# Fitting a nanobody to a bacterial endonuclease

How does a binder grip a surface where oily side chains sit among charged and polar ones? Covering hydrocarbon is usually favorable, but a polar group stripped of water needs a new partner. A site on a putative bacterial endonuclease poses this problem for a nanobody.

The target sequence: MEKLSYVYILASGMYGTLYIGVTSNLIRRVWEHREGLVDGFTNEYGVKNLVWYEQHVDIYGAITKEKQIKEWRRDWKIELIQKTNPLWRDLFPDICA

The starting nanobody: EVQLVESGGGLVKPGGSLRLSCAASGFTLSDFVMAWFRQAPGKEREFVSAITTGGSTYYADSVKGRFTISRDNAKNSLYLQMNSLRAEDTAVYYCAAALNTFPNRVPSDDVYYWGQGTLVTVSS

Here is the predicted structure of the unmutated complex.
Amino acid sequence: MEKLSYVYILASGMYGTLYIGVTSNLIRRVWEHREGLVDGFTNEYGVKNLVWYEQHVDIYGAITKEKQIKEWRRDWKIELIQKTNPLWRDLFPDICA
Amino acid sequence: EVQLVESGGGLVKPGGSLRLSCAASGFTLSDFVMAWFRQAPGKEREFVSAITTGGSTYYADSVKGRFTISRDNAKNSLYLQMNSLRAEDTAVYYCAAALNTFPNRVPSDDVYYWGQGTLVTVSS
């Protein structure tokens, strides 16, 4: 019954512009950002690389986490990314395997 | 138990108005991006309008200037005011609670809860 949810961070590059989102379809959502199929911030500023994500089975956990990260200072967002992805690798190929 | 229950649909002549309502139960409507979708016969469900948790509103190009989305957090309800209705607005309208929105649409696969739908028919 429960639909998995993901909190994710896109970046324009290492130490670049960040976008924080939440979705229940991580692969398709990131693909849409990468292909420029989404009007708005990420398309306009080239924010396309998936640099961090976290799976949640509880939807309120996902909503809460996304709200928290959005409120964090930039330094804290960077620290979160670098804890698991110090080279800021694009993780999209990994989630598509 | 989570429910979204739409009401206010019906038959209306072109140029007329309708106000759709959606009552949410089992969850707090203001925690979600709330949206309206519609599905005409033989077509895919399409985005109509959304209101974010922060209160920003977005509309599909086909309804801009004619439809107004709003919500009442105290009543846990979502509304769609539809003015200057046209035959092409004929569809089943769905209330939706979604995880996120882009400025110009909510993808249907980011909808977490769907309503049952209410039929709007615009015909002479």
């Amino acid at each position: 019954m429960e639909k998995l949810s993901y909190v994710y961070i896109l970046a324009s590059g290492m130490y670049g512009t960040l976008y924080i989102g939440v979705t229940s379809n991580l692969i398709r959502r990131v693909w849409e950002h990468r292909e420029g199929l989404v009007d708005g911030f990420t398309n306009e500023y080239g924010v396309k690389n998936l640099v961090w994500y976290e799976q949640h089975v509880d939807i309120y956990g996902a909503i809460t986490k996304e709200k928290q990260i959005k409120e964090w200072r930039r330094d804290w967002k960077i620290e979160l990314i670098q804890k698991t992805n110090p080279l800021w690798r694009d993780l999209f190929p990994d989630i598509c395997a | 138990e989570v429910q979204l229950v739409e009401s206010g649909g019906g038959l209306v002549k072109p140029g007329g108005s309708l106000r759709l309502s959606c009552a949410a139960s089992g969850f707090t409507l203001s925690d979600f991006v709330m949206a309206w979708f519609r599905q005409a016969p033989g077509k895919e469900r399409e985005f109509v309008s959304a209101i974010t948790t922060g209160g920003s509103t977005y509309y599909a190009d086909s309804v801009k200037g004619r439809f107004t989305i709003s919500r009442d957090n105290a009543k846990n309800s979502l509304y769609l005011q539809m003015n200057s209705l046209r035959a092409e607005d004929t569809a089943v309208y769905y209330c939706a609670a979604a995880l996120n929105t882009f400025p110009n649409r909510v993808p249907s696969d980011d909808v977490y809860y769907w309503g049952q739908g209410t039929l709007v028919t615009v015909s002479s």

Each candidate makes one change to the baseline, the best design so far, in the nanobody's binding loops (CDR1 to CDR3). All structures are computer predictions, and all outcomes come from scoring their interfaces, not from measurement.

## V111G

What happens when V111 in CDR3 loses its side chain? The starting design has no reliable placement on the target, so valine's contacts are unknown. Computed binding goes down. The glycine version is also unplaced, leaving no contacts to explain why.

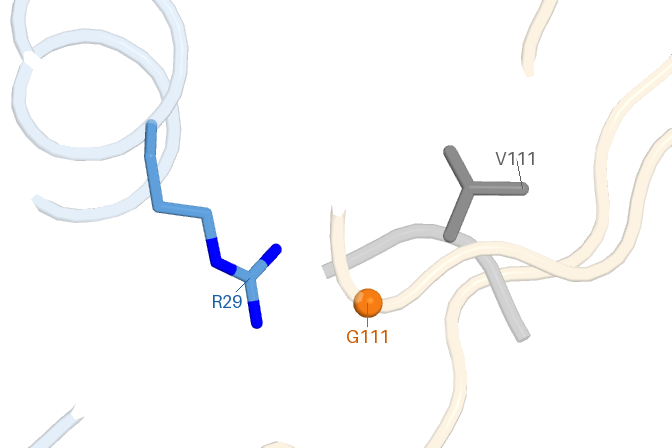
V111G near target R29, with the old binder laid onto the new pose, the old side chain in gray, the new residue in orange and the target in blue. Throughout, dashed lines are the polar contacts of just the one model drawn; the description keeps to bonds found in a majority of the models.

## N100I

Does it matter if polar N100 in CDR3, its partners also unknown, becomes oily isoleucine? Predicted binding is essentially unchanged. Neither version docks convincingly, and the start remains the baseline.

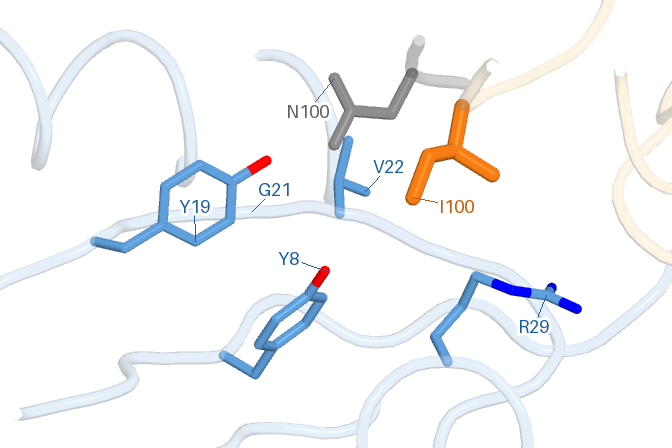
N100I with target Y8, Y19, G21, V22 and R29.

## D109Y

How about trading the charge of D109, in the same unplaced loop, for an aromatic ring? The candidate is about level by the score. Its position is still uncertain, and aspartate stays.

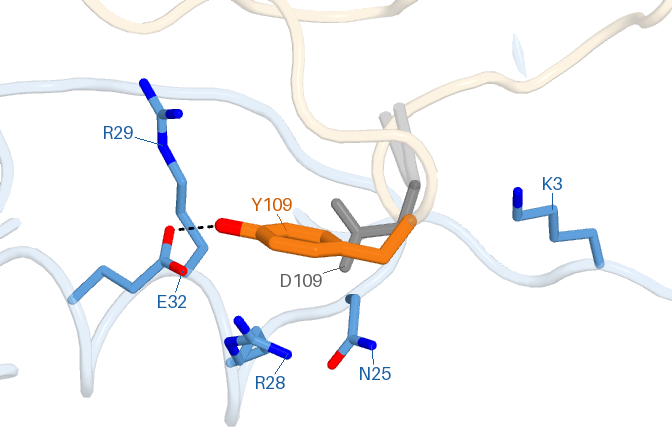
D109Y with target K3, N25, R28, R29 and E32.

## Y113F

What does removing a hydroxyl do at Y113, another CDR3 residue without assignable contacts? The modelled interface improves greatly, and Y113F joins the baseline. The nanobody now has a credible pose, with F113 grazing target I59. A less polar ring may suit that oily neighbor, though so light a contact hardly explains so large a gain.

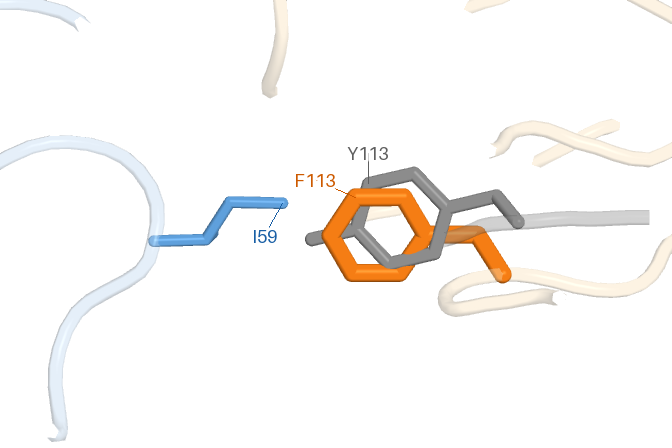
Y113F beside target I59.

## P103M

CDR3's P103 just brushes target L37, so can flexible methionine take its place? Predicted affinity decreases sharply, and proline stays. The candidate has no dependable pose, perhaps because this baseline relies on proline to shape the loop.

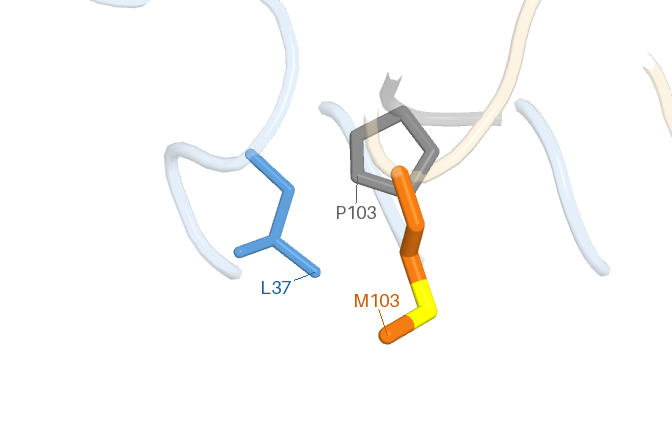
P103M near target L37, with the variant laid onto the earlier design's pose.

## Y112E

Y112 in CDR3 lies against target K3, S24 and I59, and hydrogen-bonds to S5 and the L4 backbone. How does glutamate compare? It is inferior by the score. E112 forms a salt bridge with target K3, hydrogen-bonds to S24 and touches I59. That apparently cannot repay the loss of tyrosine's bonds, or of the packing of binder N100 against target T23 and binder F102 against target R28.

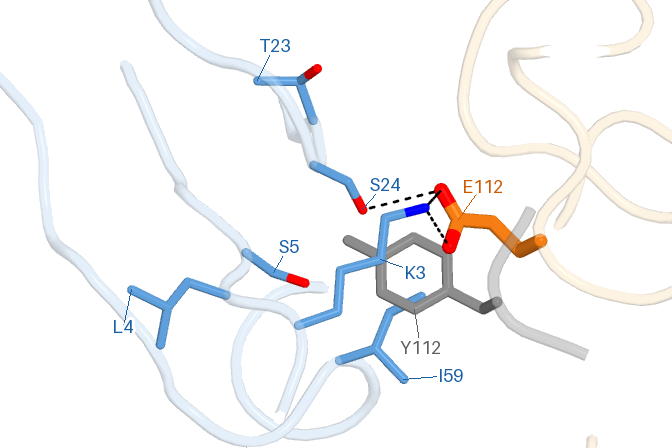
Y112E with target K3, L4, S5, T23, S24 and I59.

## Y112H

Could histidine, a smaller polar ring, take over Y112's packing and its bonds to target L4 and S5? Predicted binding is reduced. H112 still meets target K3 and I59, and binder L99 picks up target S24, but the hydrogen bonds vanish. Histidine is probably too short to make them.

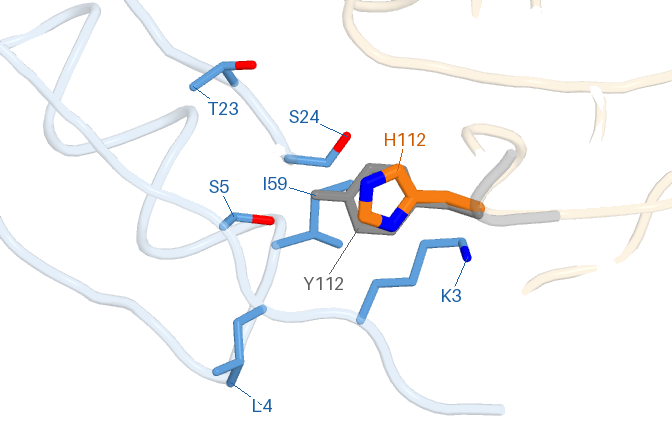
Y112H with target K3, L4, S5, T23, S24 and I59.

## T53K

T53 in CDR2 makes no consistent contact with the target. What does a long, positive lysine do there? Computed binding goes up, and T53K is carried forward. K53 only skims target V22, so extra reach may help, but the contacts offer little explanation.

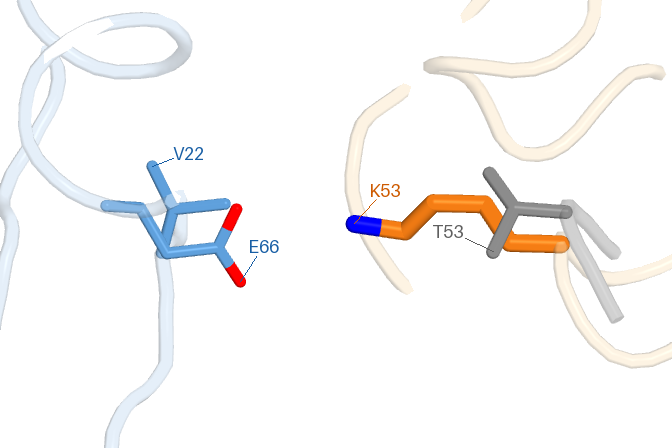
T53K with target V22 and E66.

## D110Y

Can tyrosine replace CDR3's D110, which forms a salt bridge with target R28? The modelled interface deteriorates. Y110 rests against target N25, R28 and E32 and hydrogen-bonds to E32, and new contacts appear elsewhere. However, the salt bridge goes, binder F102 leaves target R28, and binder Y112 loses its hydrogen bonds. The displaced interactions seem worth more than the new ones.

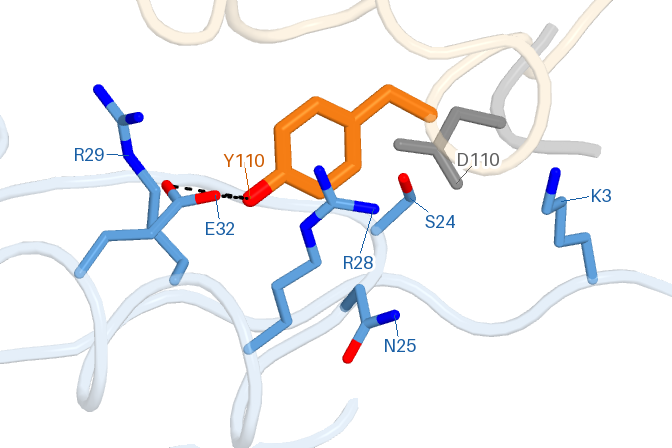
D110Y with target K3, S24, N25, R28, R29 and E32.

## Y112V

What if Y112, which spans target K3, L4, S5, S24 and I59, becomes a small, branched valine? Computed binding goes down steeply. V112 reaches only I59, and new contacts from binder L99 and T101 do not compensate. Oiliness without length or a polar tip appears insufficient here.

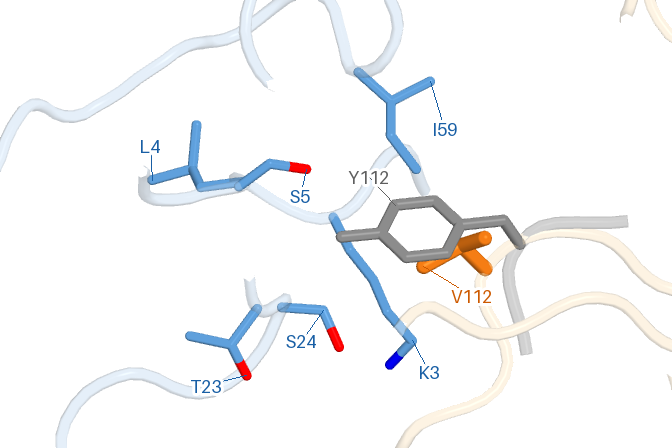
Y112V with target K3, L4, S5, T23, S24 and I59.

## N100I alongside T53K and Y113F

In this baseline, N100 hydrogen-bonds to target T23 and the V22 backbone while nestling against T23 and R29. How does isoleucine fare now? Predicted binding is greatly reduced, and the pose becomes unreliable. Isoleucine's side chain cannot form those bonds, which probably went unnoticed earlier because the start had no settled interface to lose.

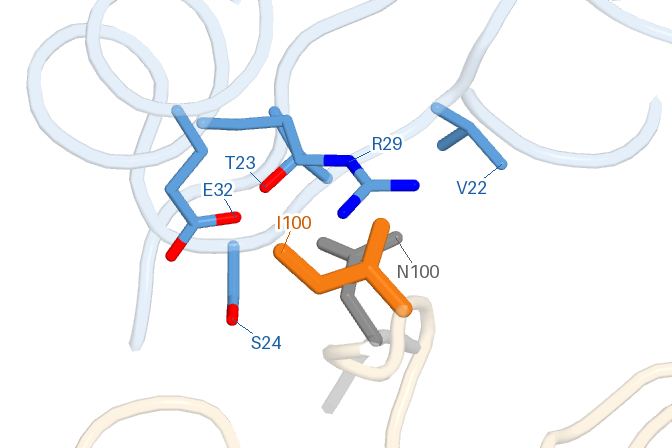
N100I with target V22, T23, S24, R29 and E32.

## L99D

L99 in CDR3 sits among target V22, T23, I59 and I63. What does similarly shaped but charged aspartate do? The candidate is far inferior by the score and cannot be placed with confidence. The likely cost is pulling a charge out of water into a mostly hydrophobic patch.

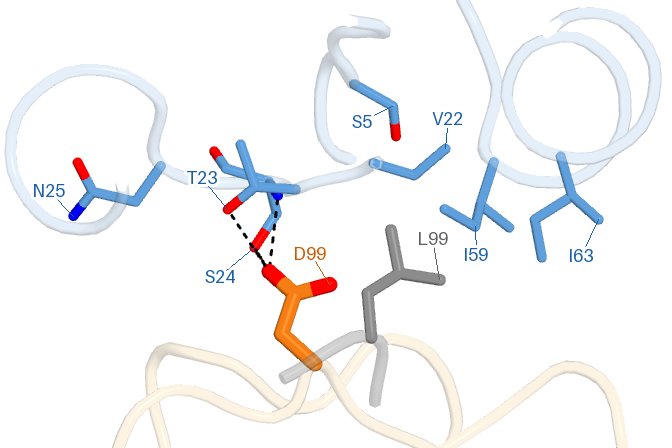
L99D with target S5, V22, T23, S24, N25, I59 and I63.

## Y112W

Would a larger ring suit position 112, where tyrosine combines packing with bonds to target L4 and S5? Predicted affinity decreases. Tryptophan covers target K3, L4, S24 and I59, and binder L99 gains target S24, yet the hydrogen bonds are missing. This suggests that extra surface cannot stand in for a well-placed hydroxyl.

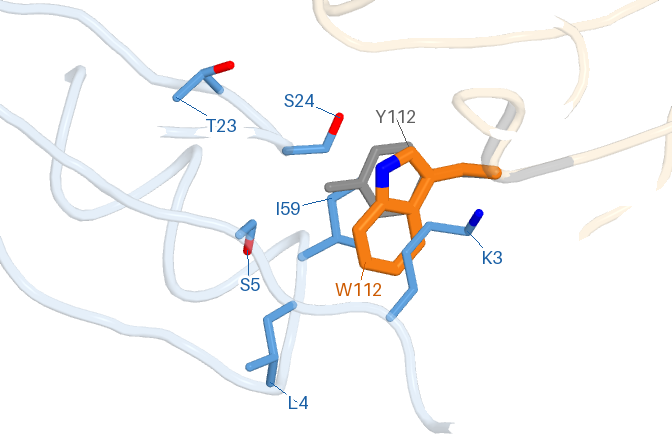
Y112W with target K3, L4, S5, T23, S24 and I59.

## D31P

CDR1's D31 leans on target I63 and pairs with the charge of K67. What follows if it becomes rigid proline? Computed binding goes down. P31 keeps the I63 contact but cannot form the salt bridge, and the bridge from binder D110 to target R28 also disappears. Lost charge pairing is a plausible cause.

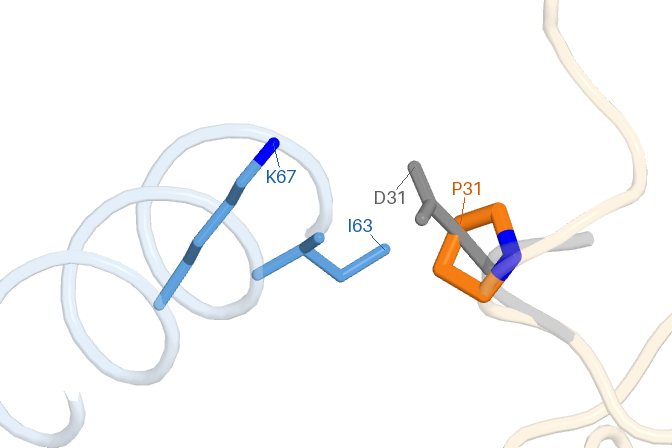
D31P with target I63 and K67.

## F113Y

Binder F113 now rests against target Y60. What does restoring its hydroxyl do with K53 present? The modelled interface deteriorates, so phenylalanine stays. A pose survives, but Y113 gives up Y60 and only grazes target I59. The hydroxyl may keep the ring from settling against this nonpolar surface.

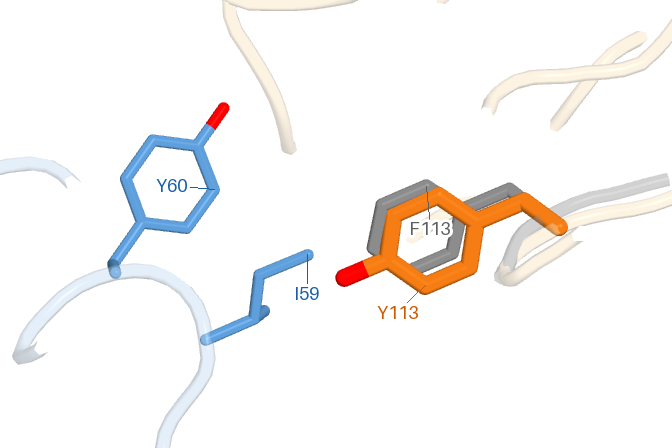
F113Y with target I59 and Y60.

## Y112E alongside T53K

With K53 in place, can glutamate replace Y112, still bonded to target L4 and S5? Predicted binding is again reduced. E112 pairs with target K3 and bonds to S24 as before, while binder N100 and F102 lose the same packing, and binder D109 loses its backbone hydrogen bond to target K3. Tyrosine may help position the surrounding loop.

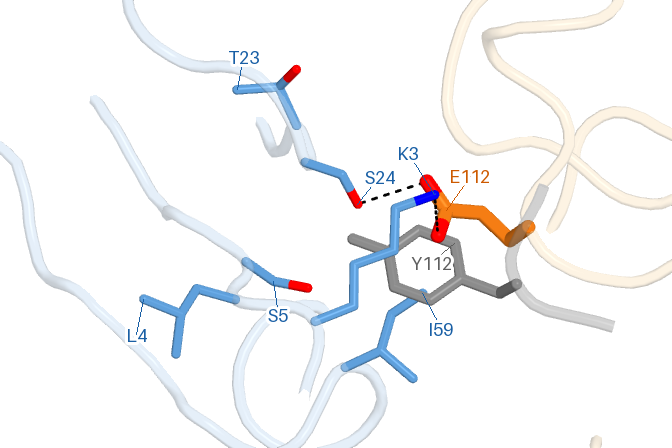
Y112E with target K3, L4, S5, T23, S24 and I59.

## P103M alongside T53K

Binder P103 now lightly touches target E32 and L37. How does methionine fare in this setting? Predicted affinity increases, and P103M enters the baseline. M103 merely brushes E32, so contacts do not explain the gain. Only T53K separates this candidate from the earlier P103M, suggesting that lysine makes the pose less dependent on proline's rigidity.

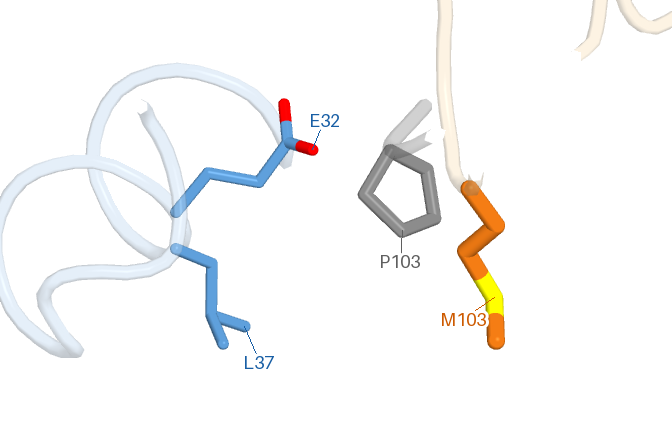
P103M with target E32 and L37.

## D110Q

Can neutral, polar glutamine stand in for D110, the salt-bridge partner of target R28? The modelled interface deteriorates badly. Q110 hydrogen-bonds to target S24 instead, and binder V2 loses contact with target Y60. Together with D110Y, this points to a need for negative charge here.

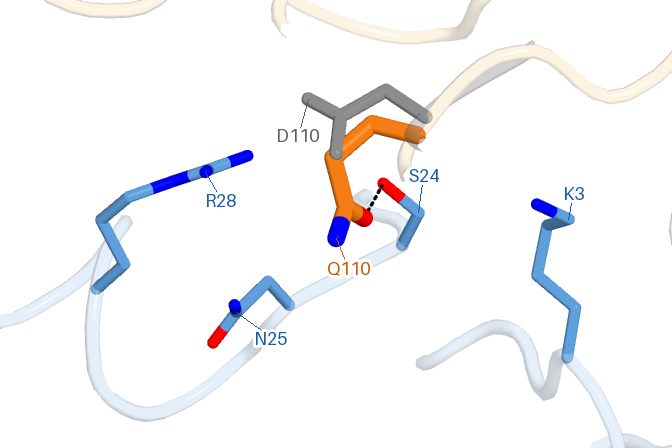
D110Q with target K3, S24, N25 and R28.

## The resulting design

The best design overall carries T53K, P103M and Y113F. It is far superior to the start by the score, and its interface is confidently predicted.

Its sequence: EVQLVESGGGLVKPGGSLRLSCAASGFTLSDFVMAWFRQAPGKEREFVSAITKGGSTYYADSVKGRFTISRDNAKNSLYLQMNSLRAEDTAVYYCAAALNTFMNRVPSDDVYFWGQGTLVTVSS

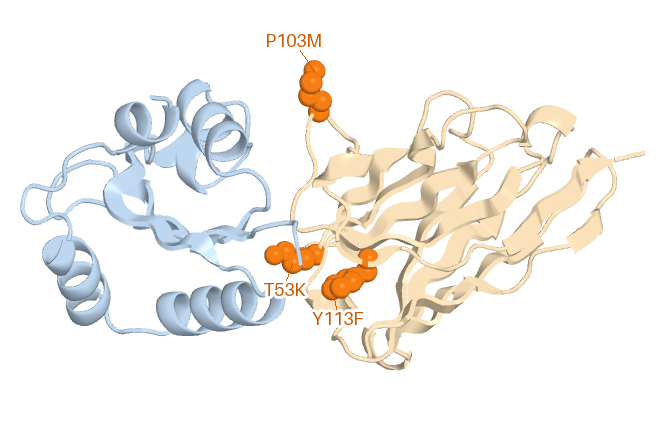
The final complex, with the target in pale blue, the binder in pale orange and the side chains changed by T53K, P103M and Y113F as orange spheres.

## What this target wants

The predictions favor hydrophobic cover for target V22 and the helical patch of I59, Y60 and I63. Binder L99 and F32 supply much of it, while V2, F27 and F113 gather around target Y60. Position 99 does better with leucine than with charged aspartate, and 113 with a ring lacking a hydroxyl.

Nearby, they favor precise polar partners. Binder N100 bonds to the target strand at V22 and T23. Binder Y112 combines packing with bonds to target L4 and S5, and outranks smaller, larger and charged replacements. Aspartates at binder positions 31 and 110 answer target K67 and R28.

The modelled results argue against trading these hydrogen bonds and salt bridges for bulk or oiliness. They also favor binder K53 and M103 at the fringe of the interface, but methionine helps only with the lysine present, so a change is best judged in the design that will carry it.